Reading an antibody interface on a putative quinol monooxygenase

The binder covers a largely nonpolar surface of helix, loop and strand, interrupted by acidic side chains, on a putative quinol monooxygenase from Alphaproteobacteria. All structures and outcomes here come from computation, not from experiment.

Target: MNANGENAGECEICLVARLVPKTGQAAALADAVLSIVDDVLQEDGCIAYIPHVAKGGTGGTGATGEVIMYEVWANQATLDAHAAGPNLGRLVIRFDELLAEPLQLEVLQRIG

Starting antibody Fv: VH: EVQLVESGGGLVQPGGSLRLSCAASGFTYVLDVMSWVRQAPGKGLEWVSLILSGGLTYYADSVKGRFIISRDNSKNTLYLQMNSLRAEDTAVYYCARSEIHRPMDVWGQGTTVTVSS VL: DIQLTQSPSFLSASVGDRVTITCRASQGVSRFLAWYQQKPGKAPKLLIYGASYLQSGVPSRFSGSGSGTEFKLTISSLQPEDFATYYCQQYILGTPWTFGQGTRLEIK

In silico complex, binder last:
Amino acid sequence: MNANGENAGECEICLVARLVPKTGQAAALADAVLSIVDDVLQEDGCIAYIPHVAKGGTGGTGATGEVIMYEVWANQATLDAHAAGPNLGRLVIRFDELLAEPLQLEVLQRIG
Amino acid sequence: EVQLVESGGGLVQPGGSLRLSCAASGFTYVLDVMSWVRQAPGKGLEWVSLILSGGLTYYADSVKGRFIISRDNSKNTLYLQMNSLRAEDTAVYYCARSEIHRPMDVWGQGTTVTVSS
Amino acid sequence: DIQLTQSPSFLSASVGDRVTITCRASQGVSRFLAWYQQKPGKAPKLLIYGASYLQSGVPSRFSGSGSGTEFKLTISSLQPEDFATYYCQQYILGTPWTFGQGTRLEIK
Repeated sequence: MNANGENAGECEICLVARLVPKTGQAAALADAVLSIVDDVLQEDGCIAYIPHVAKGGTGGTGATGEVIMYEVWANQATLDAHAAGPNLGRLVIRFDELLAEPLQLEVLQRIG
Repeated sequence: EVQLVESGGGLVQPGGSLRLSCAASGFTYVLDVMSWVRQAPGKGLEWVSLILSGGLTYYADSVKGRFIISRDNSKNTLYLQMNSLRAEDTAVYYCARSEIHRPMDVWGQGTTVTVSS
Repeated sequence: DIQLTQSPSFLSASVGDRVTITCRASQGVSRFLAWYQQKPGKAPKLLIYGASYLQSGVPSRFSGSGSGTEFKLTISSLQPEDFATYYCQQYILGTPWTFGQGTRLEIK
């Protein structure tokens, strides 16, 4: 209820970020992502910030070598601060060097 | 598909106030960015302000302290409260939407603000 | 603030010509550079994002290049409907967004 109760702004945000490396940059991308993880985990409202590398396989064609982030944020305000903040910023400035395509985001609904 | 419709423009005297609204449809509330962009008659585009889904805001120096951007996600509506208006604020004001880290891919039709004695 | 300067400010060209518009940033913006087309009385239309990615529905004769501080918009074969004003825009979150001053393209 928002009579300054802020119910809409208090919902957890779950998302997946997919980072597709340029040819030959998969290891560098993984390293760049890892370089910010500890700092991002200290950000207010960061509940989960977990990097993965796609293993590939029958169901994984096209995803091999990309970095996949699973993220949970306490609310949209804390996700805003992360998105505009300096830790992510030092990764974003390397996107020209590292990524073959723009960052991809998918919002998730928790079911368990 | 995302659609944006601005309203609230009009004629106002210098020093006055005006509140613009932008009704939005078809977008999510997570990781988007809403902006106001203005264009004075015969001039180029000037970015005015933006707000993220959780309320984080940025302003152009020319309007900082006078204009307040806000959003009501439950009503799918973006607002621009314009205070201490000056003649140089005369412009068509556009509402625009971006995905996070992306430029403005959806624009409204604009609403005209005229600041004149 | 990051200033964007476009050149030329005005360009006259013939149908079928290849035209190039340059945008220079006062500070590095990586690939966070967009190009917009605006026709009189209309809202701007996004053409290019990420310096070089073509927005859905935009004709393939439009292309973008550059990174850092120097960017170009190229129209490979100018069509009559390309008469418009073109703007570059940087969109780095964390700082105010800015537009170039615009380039008016007229078809001879």

Numbering runs sequentially along each chain. Binder residues are marked heavy or light, and all others belong to the target. Each variant is compared with the working design, the best so far, and its replacements carry forward only if it improves on that design. Replacements come in pairs, so neither can take sole credit or blame.

1. What happens with heavy H101→F and light Y53→F? Prediction: binding is much stronger. In CDR-H3, heavy H101 rests on V92, whereas phenylalanine reaches A83, L88 and L103, a nonpolar patch that plausibly suits a ring without polar atoms. Light 53 goes from grazing the A100–P102 loop to lying against P102. This becomes the working design.

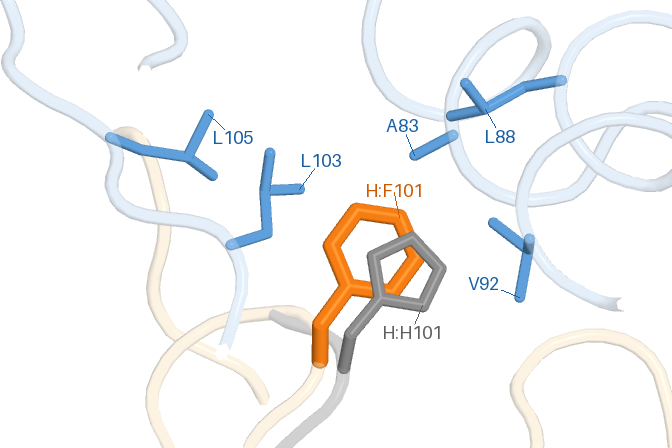
Heavy H101→F near A83, L88, V92 and L103, with the old side chain gray, the new one orange and target residues blue. Each close-up shows one of several predicted models, with close polar atoms joined by dashes; the text follows the consensus of the predictions, so the two can differ.

2. How do heavy L52→F and heavy R102→F fare? Prediction: the pair boosts binding. The larger side chain at heavy 52, in CDR-H2, keeps D80 and adds A84. Heavy 102 still meets P102, now with an aromatic face, often a good partner for proline. Heavy F101 also gains L105. Both replacements are kept.

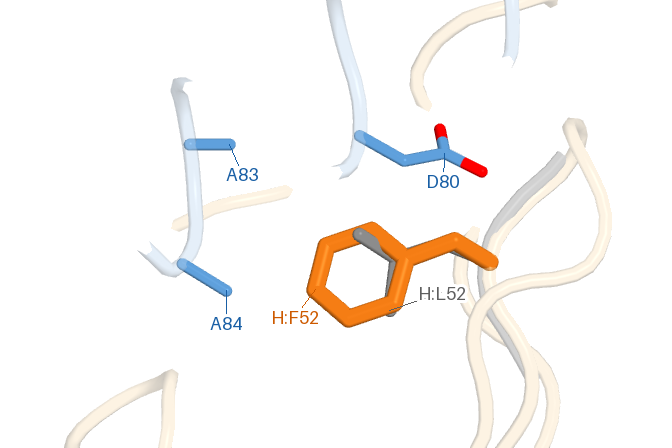
Heavy L52→F beside D80, A83 and A84.

3. What follows from heavy L56→V and heavy F102→S? Prediction: binding is much weaker. Valine still touches D80, but serine has no lasting contact with the target. Uncovering P102 is the likeliest cost.

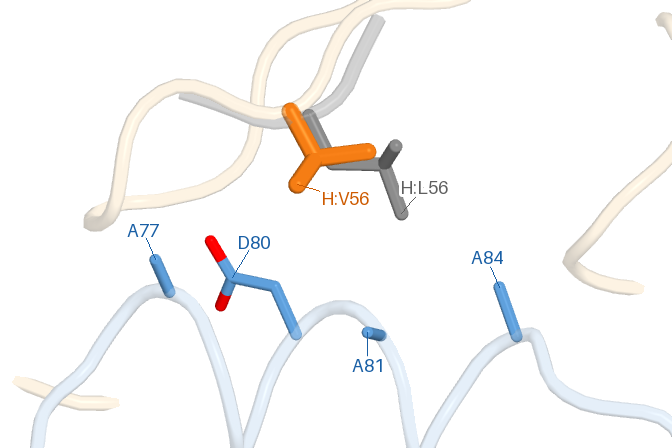
Heavy L56→V with A77, D80, A81 and A84.

4. What about heavy T28→A and heavy L56→I? Prediction: they diminish binding. Heavy 28, in CDR-H1, makes no steady contact either way. Isoleucine adds A81 to D80, but heavy G55 loses its backbone hydrogen bond to D80 and light L93 leaves A83. Branching near the backbone may fit this loop poorly.

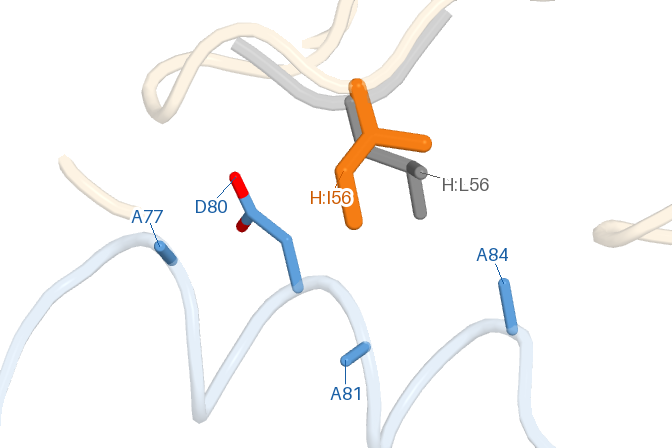
Heavy L56→I with A77, D80, A81 and A84.

5. In CDR-L3, what do light L93→Y and light G94→E do? Prediction: they greatly diminish binding. Leucine sits against A83, while tyrosine only brushes it, and glutamate gives up glycine's faint touch on A84. Light S30 also loses packing on I93 and D96, suggesting a disturbance beyond this loop.

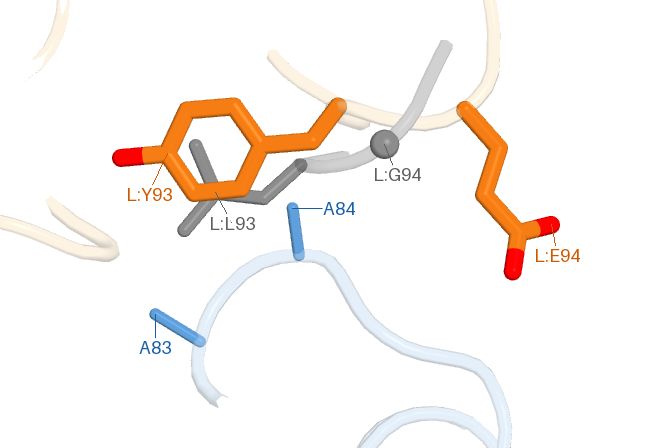
Light L93→Y and light G94→E near A83 and A84.

6. Where do heavy F52→L and heavy F102→K lead? Prediction: to weaker binding. Leucine keeps D80 but gives up A84, and lysine merely skims P102 and L103. Both sites lose coverage, consistent with flat rings suiting these nonpolar spots.

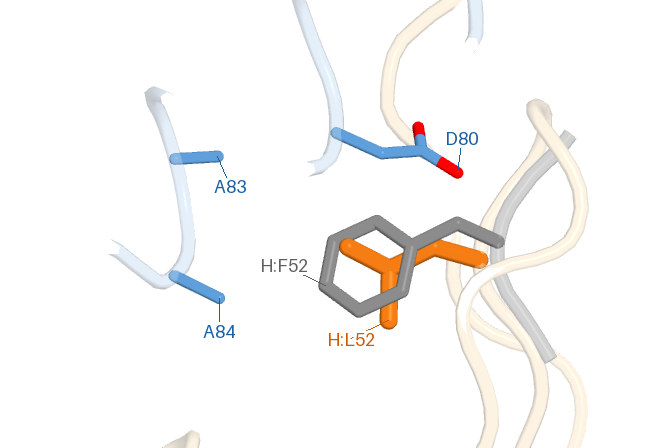
Heavy F52→L beside D80, A83 and A84.

7. How does the interface take light S30→T and light L93→F? Prediction: binding is weaker. In CDR-L1, serine hydrogen-bonds to the backbone of I93 and D96 and nestles against both. Threonine keeps only the I93 packing, perhaps because its methyl group displaces the hydroxyl. Phenylalanine, like tyrosine, scarcely reaches A83.

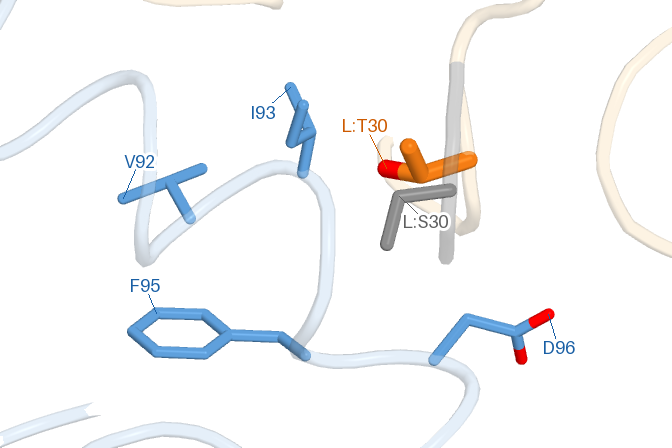
Light S30→T with V92, I93, F95 and D96.

8. What comes of heavy Y58→W and heavy E99→L? Prediction: the pair diminishes binding. Tryptophan covers A84 as tyrosine does, and heavy 99 stays clear of the target. Light S30 loses packing, but light R31 gains a salt bridge to D96, so the contacts offer no clear explanation.

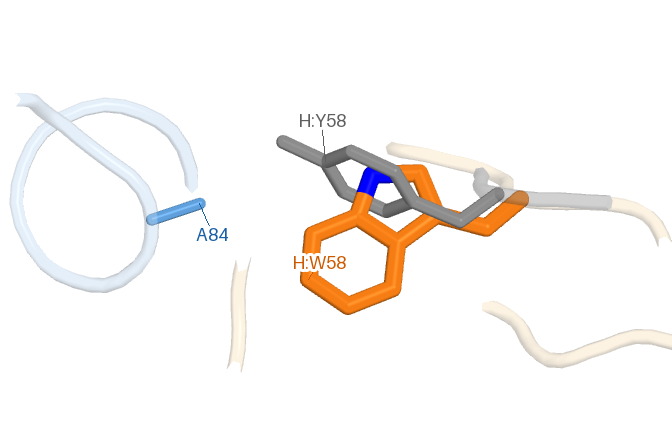
Heavy Y58→W beside A84.

9. What is the effect of light G28→L and light F32→L? Prediction: weaker binding. Light 28 loses its slight touch on I93. Light F32 lies across V92 and F95, whereas leucine hardly reaches V92, so this patch seems to need the ring's breadth. Light S30 also loses its hydrogen bond to D96.

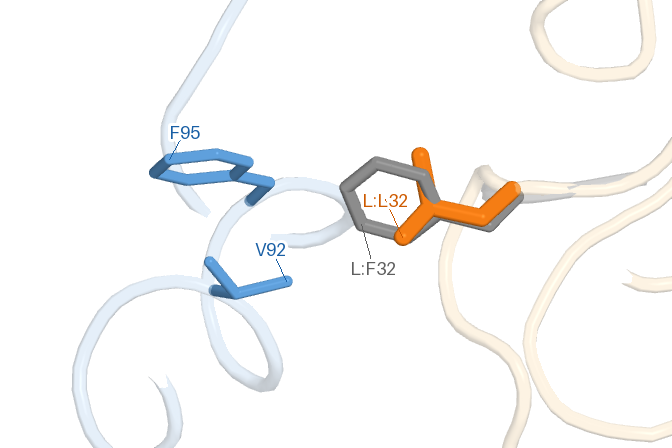
Light F32→L near V92 and F95.

10. What happens with heavy I100→M and light R31→T? Prediction: binding is stronger. Flexible methionine trades L105 for L79 and D80 while keeping A83. Threonine stays against D96 and, although arginine's hydrogen bond to the L99 backbone goes, so does a positive charge near K22. Relief of that repulsion may help. The working design takes both.

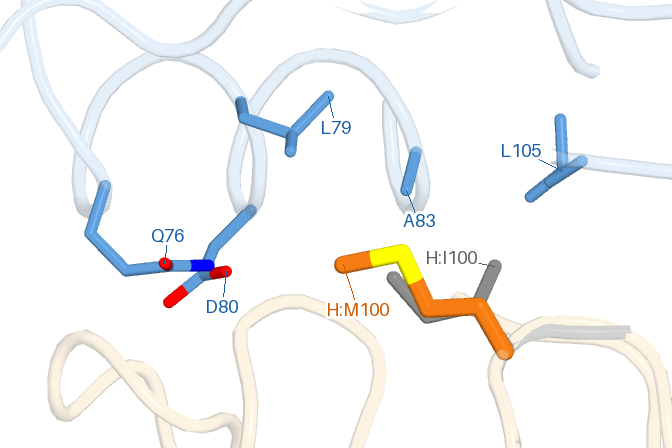
Heavy I100→M among Q76, L79, D80, A83 and L105.

11. How do heavy F52→P and light L93→R fare? Prediction: binding is far weaker. Arginine hydrogen-bonds to the backbone of A83 and G85 and touches A84 and V92. Yet heavy 52 and heavy Y58 both lose A84, and heavy M100 leaves D80. The new bonds apparently cannot offset the lost packing.

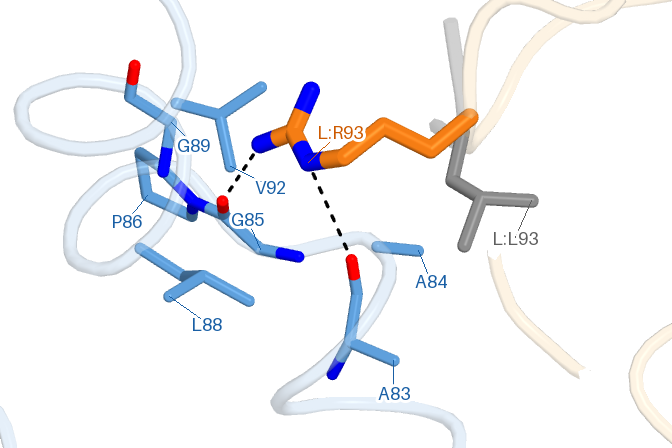
Light L93→R with A83, A84, G85 and V92.

12. What do heavy Y58→N and heavy F101→L bring? Prediction: they diminish binding. Asparagine loses A84, and leucine retains only L103, abandoning A83, L88 and L105. Being nonpolar seems insufficient at heavy 101 without the size to span the patch.

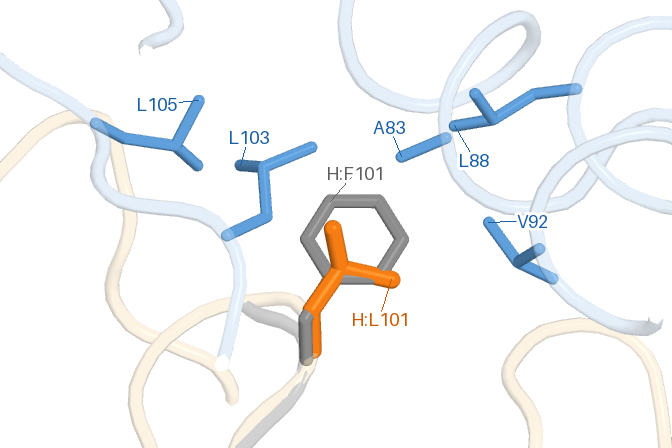
Heavy F101→L among A83, L88, L103 and L105.

13. And heavy S53→D with heavy L56→I? Prediction: binding weakens. Aspartate touches Q76 as serine does, and isoleucine again adds A81. The contacts do not explain the decline, though an added negative charge near D80 could be unfavorable.

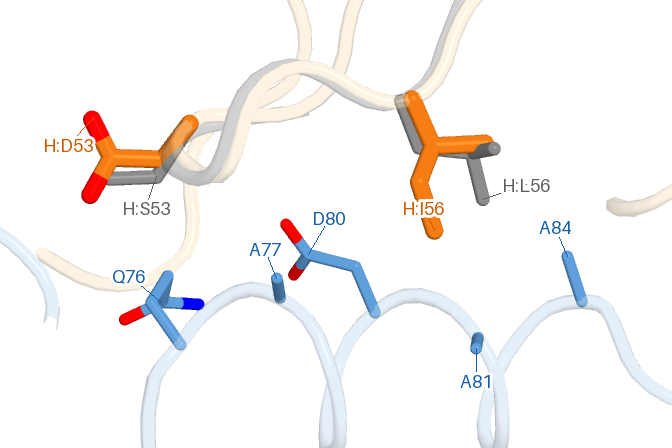
Heavy L56→I and heavy S53→D near Q76, D80 and A81.

14. What follows from light F53→L and light I92→L? Prediction: binding is essentially unchanged. Light 53 keeps P102 but loses E101, while light 92 settles more closely against I93. Light Y49 leaves P102, and light S30 loses a hydrogen bond to V92. Gains and losses may cancel, and the working design stands.

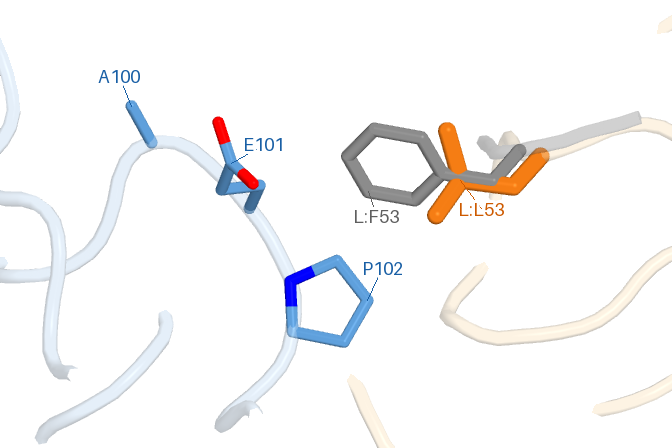
Light F53→L beside A100, E101 and P102.

15. Where do light S30→M and light L93→Y lead? Prediction: they sharply diminish binding. Methionine touches V92 and I93 but has no hydroxyl to maintain serine's hydrogen bonds to the backbone of V92 and D96. Tyrosine loses A83, and heavy F52 slips off A84.

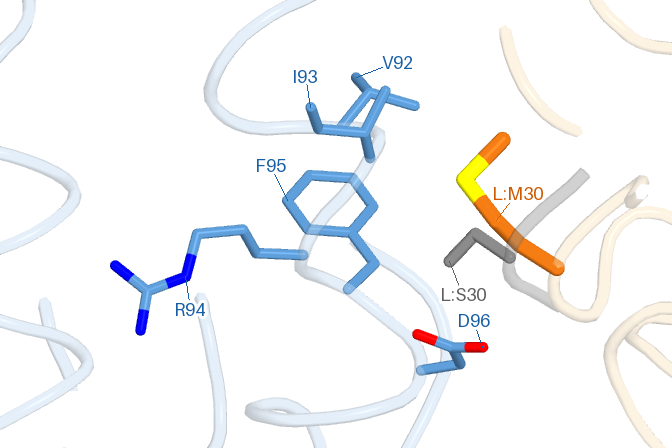
Light S30→M with V92, I93 and D96.

16. What about heavy L56→A and light G94→E? Prediction: weaker binding results. Alanine appears too short to reach D80. Glutamate now touches G89 instead of skimming A84, but both variants that carry it fare worse, perhaps because this loop benefits from glycine's flexibility.

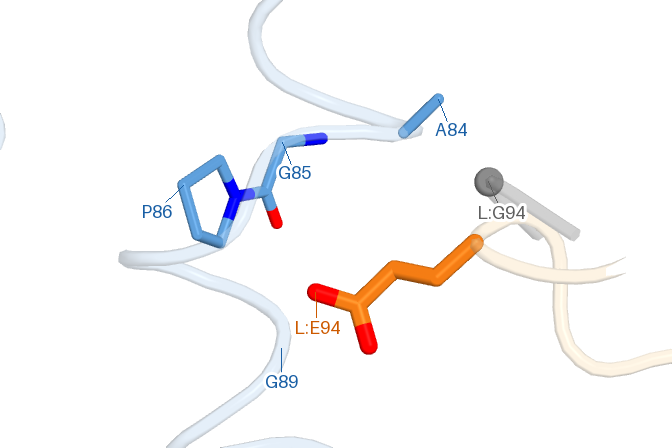
Light G94→E near A84, G85, P86 and G89.

17. What do heavy G54→A and heavy F101→G do? Prediction: binding is weaker. Alanine preserves the backbone hydrogen bond to D80 and adds Q76 and A77. Glycine, however, forfeits all the packing of heavy F101, which probably outweighs that gain.

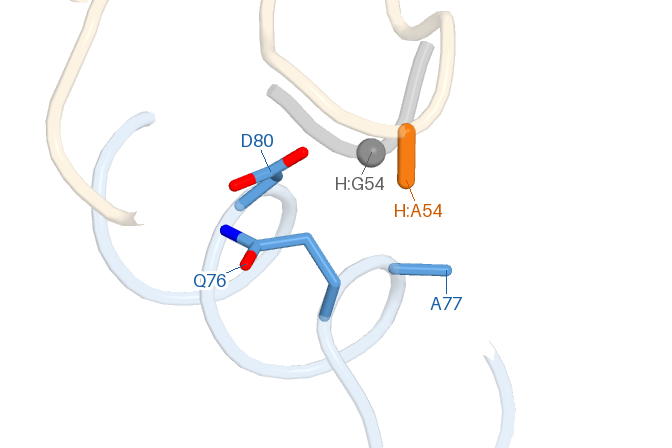
Heavy G54→A beside Q76, A77 and D80.

The best design overall is variant 10, with predicted binding much stronger than at the start. It carries heavy L52→F, I100→M, H101→F and R102→F, together with light R31→T and Y53→F.

Final design: VH: EVQLVESGGGLVQPGGSLRLSCAASGFTYVLDVMSWVRQAPGKGLEWVSLIFSGGLTYYADSVKGRFIISRDNSKNTLYLQMNSLRAEDTAVYYCARSEMFFPMDVWGQGTTVTVSS VL: DIQLTQSPSFLSASVGDRVTITCRASQGVSTFLAWYQQKPGKAPKLLIYGASFLQSGVPSRFSGSGSGTEFKLTISSLQPEDFATYYCQQYILGTPWTFGQGTRLEIK

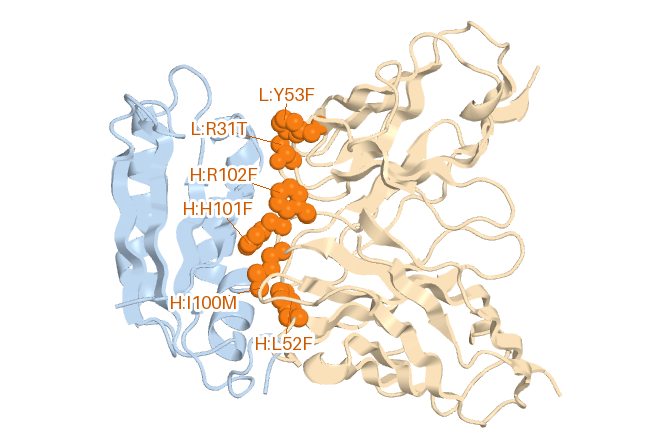
The final complex, with the target pale blue, the binder pale orange and side chains that differ from the start as orange spheres.

What does this target want from a binder? The predictions favor broad nonpolar coverage: phenylalanine at heavy 101 across A83, L88, L103 and L105, another at heavy 102 on P102, and methionine at heavy 100 along L79, D80 and A83. Aromatic rings also suit heavy 52 and 58 over A84, and light 32 over V92 and F95. Leucine is preferred at heavy 56 and light 93, while light 53 appears to tolerate either leucine or phenylalanine.

The favored polar contacts are compact: the backbone of heavy G54 bonding to D80, light S30 bonding to the target backbone around V92–D96, and an uncharged threonine at light 31. Within the limits of paired replacements, the predictions argue against shrinking the aromatic contacts, enlarging light 30 or 93, and adding acidic side chains at heavy 53 or light 94.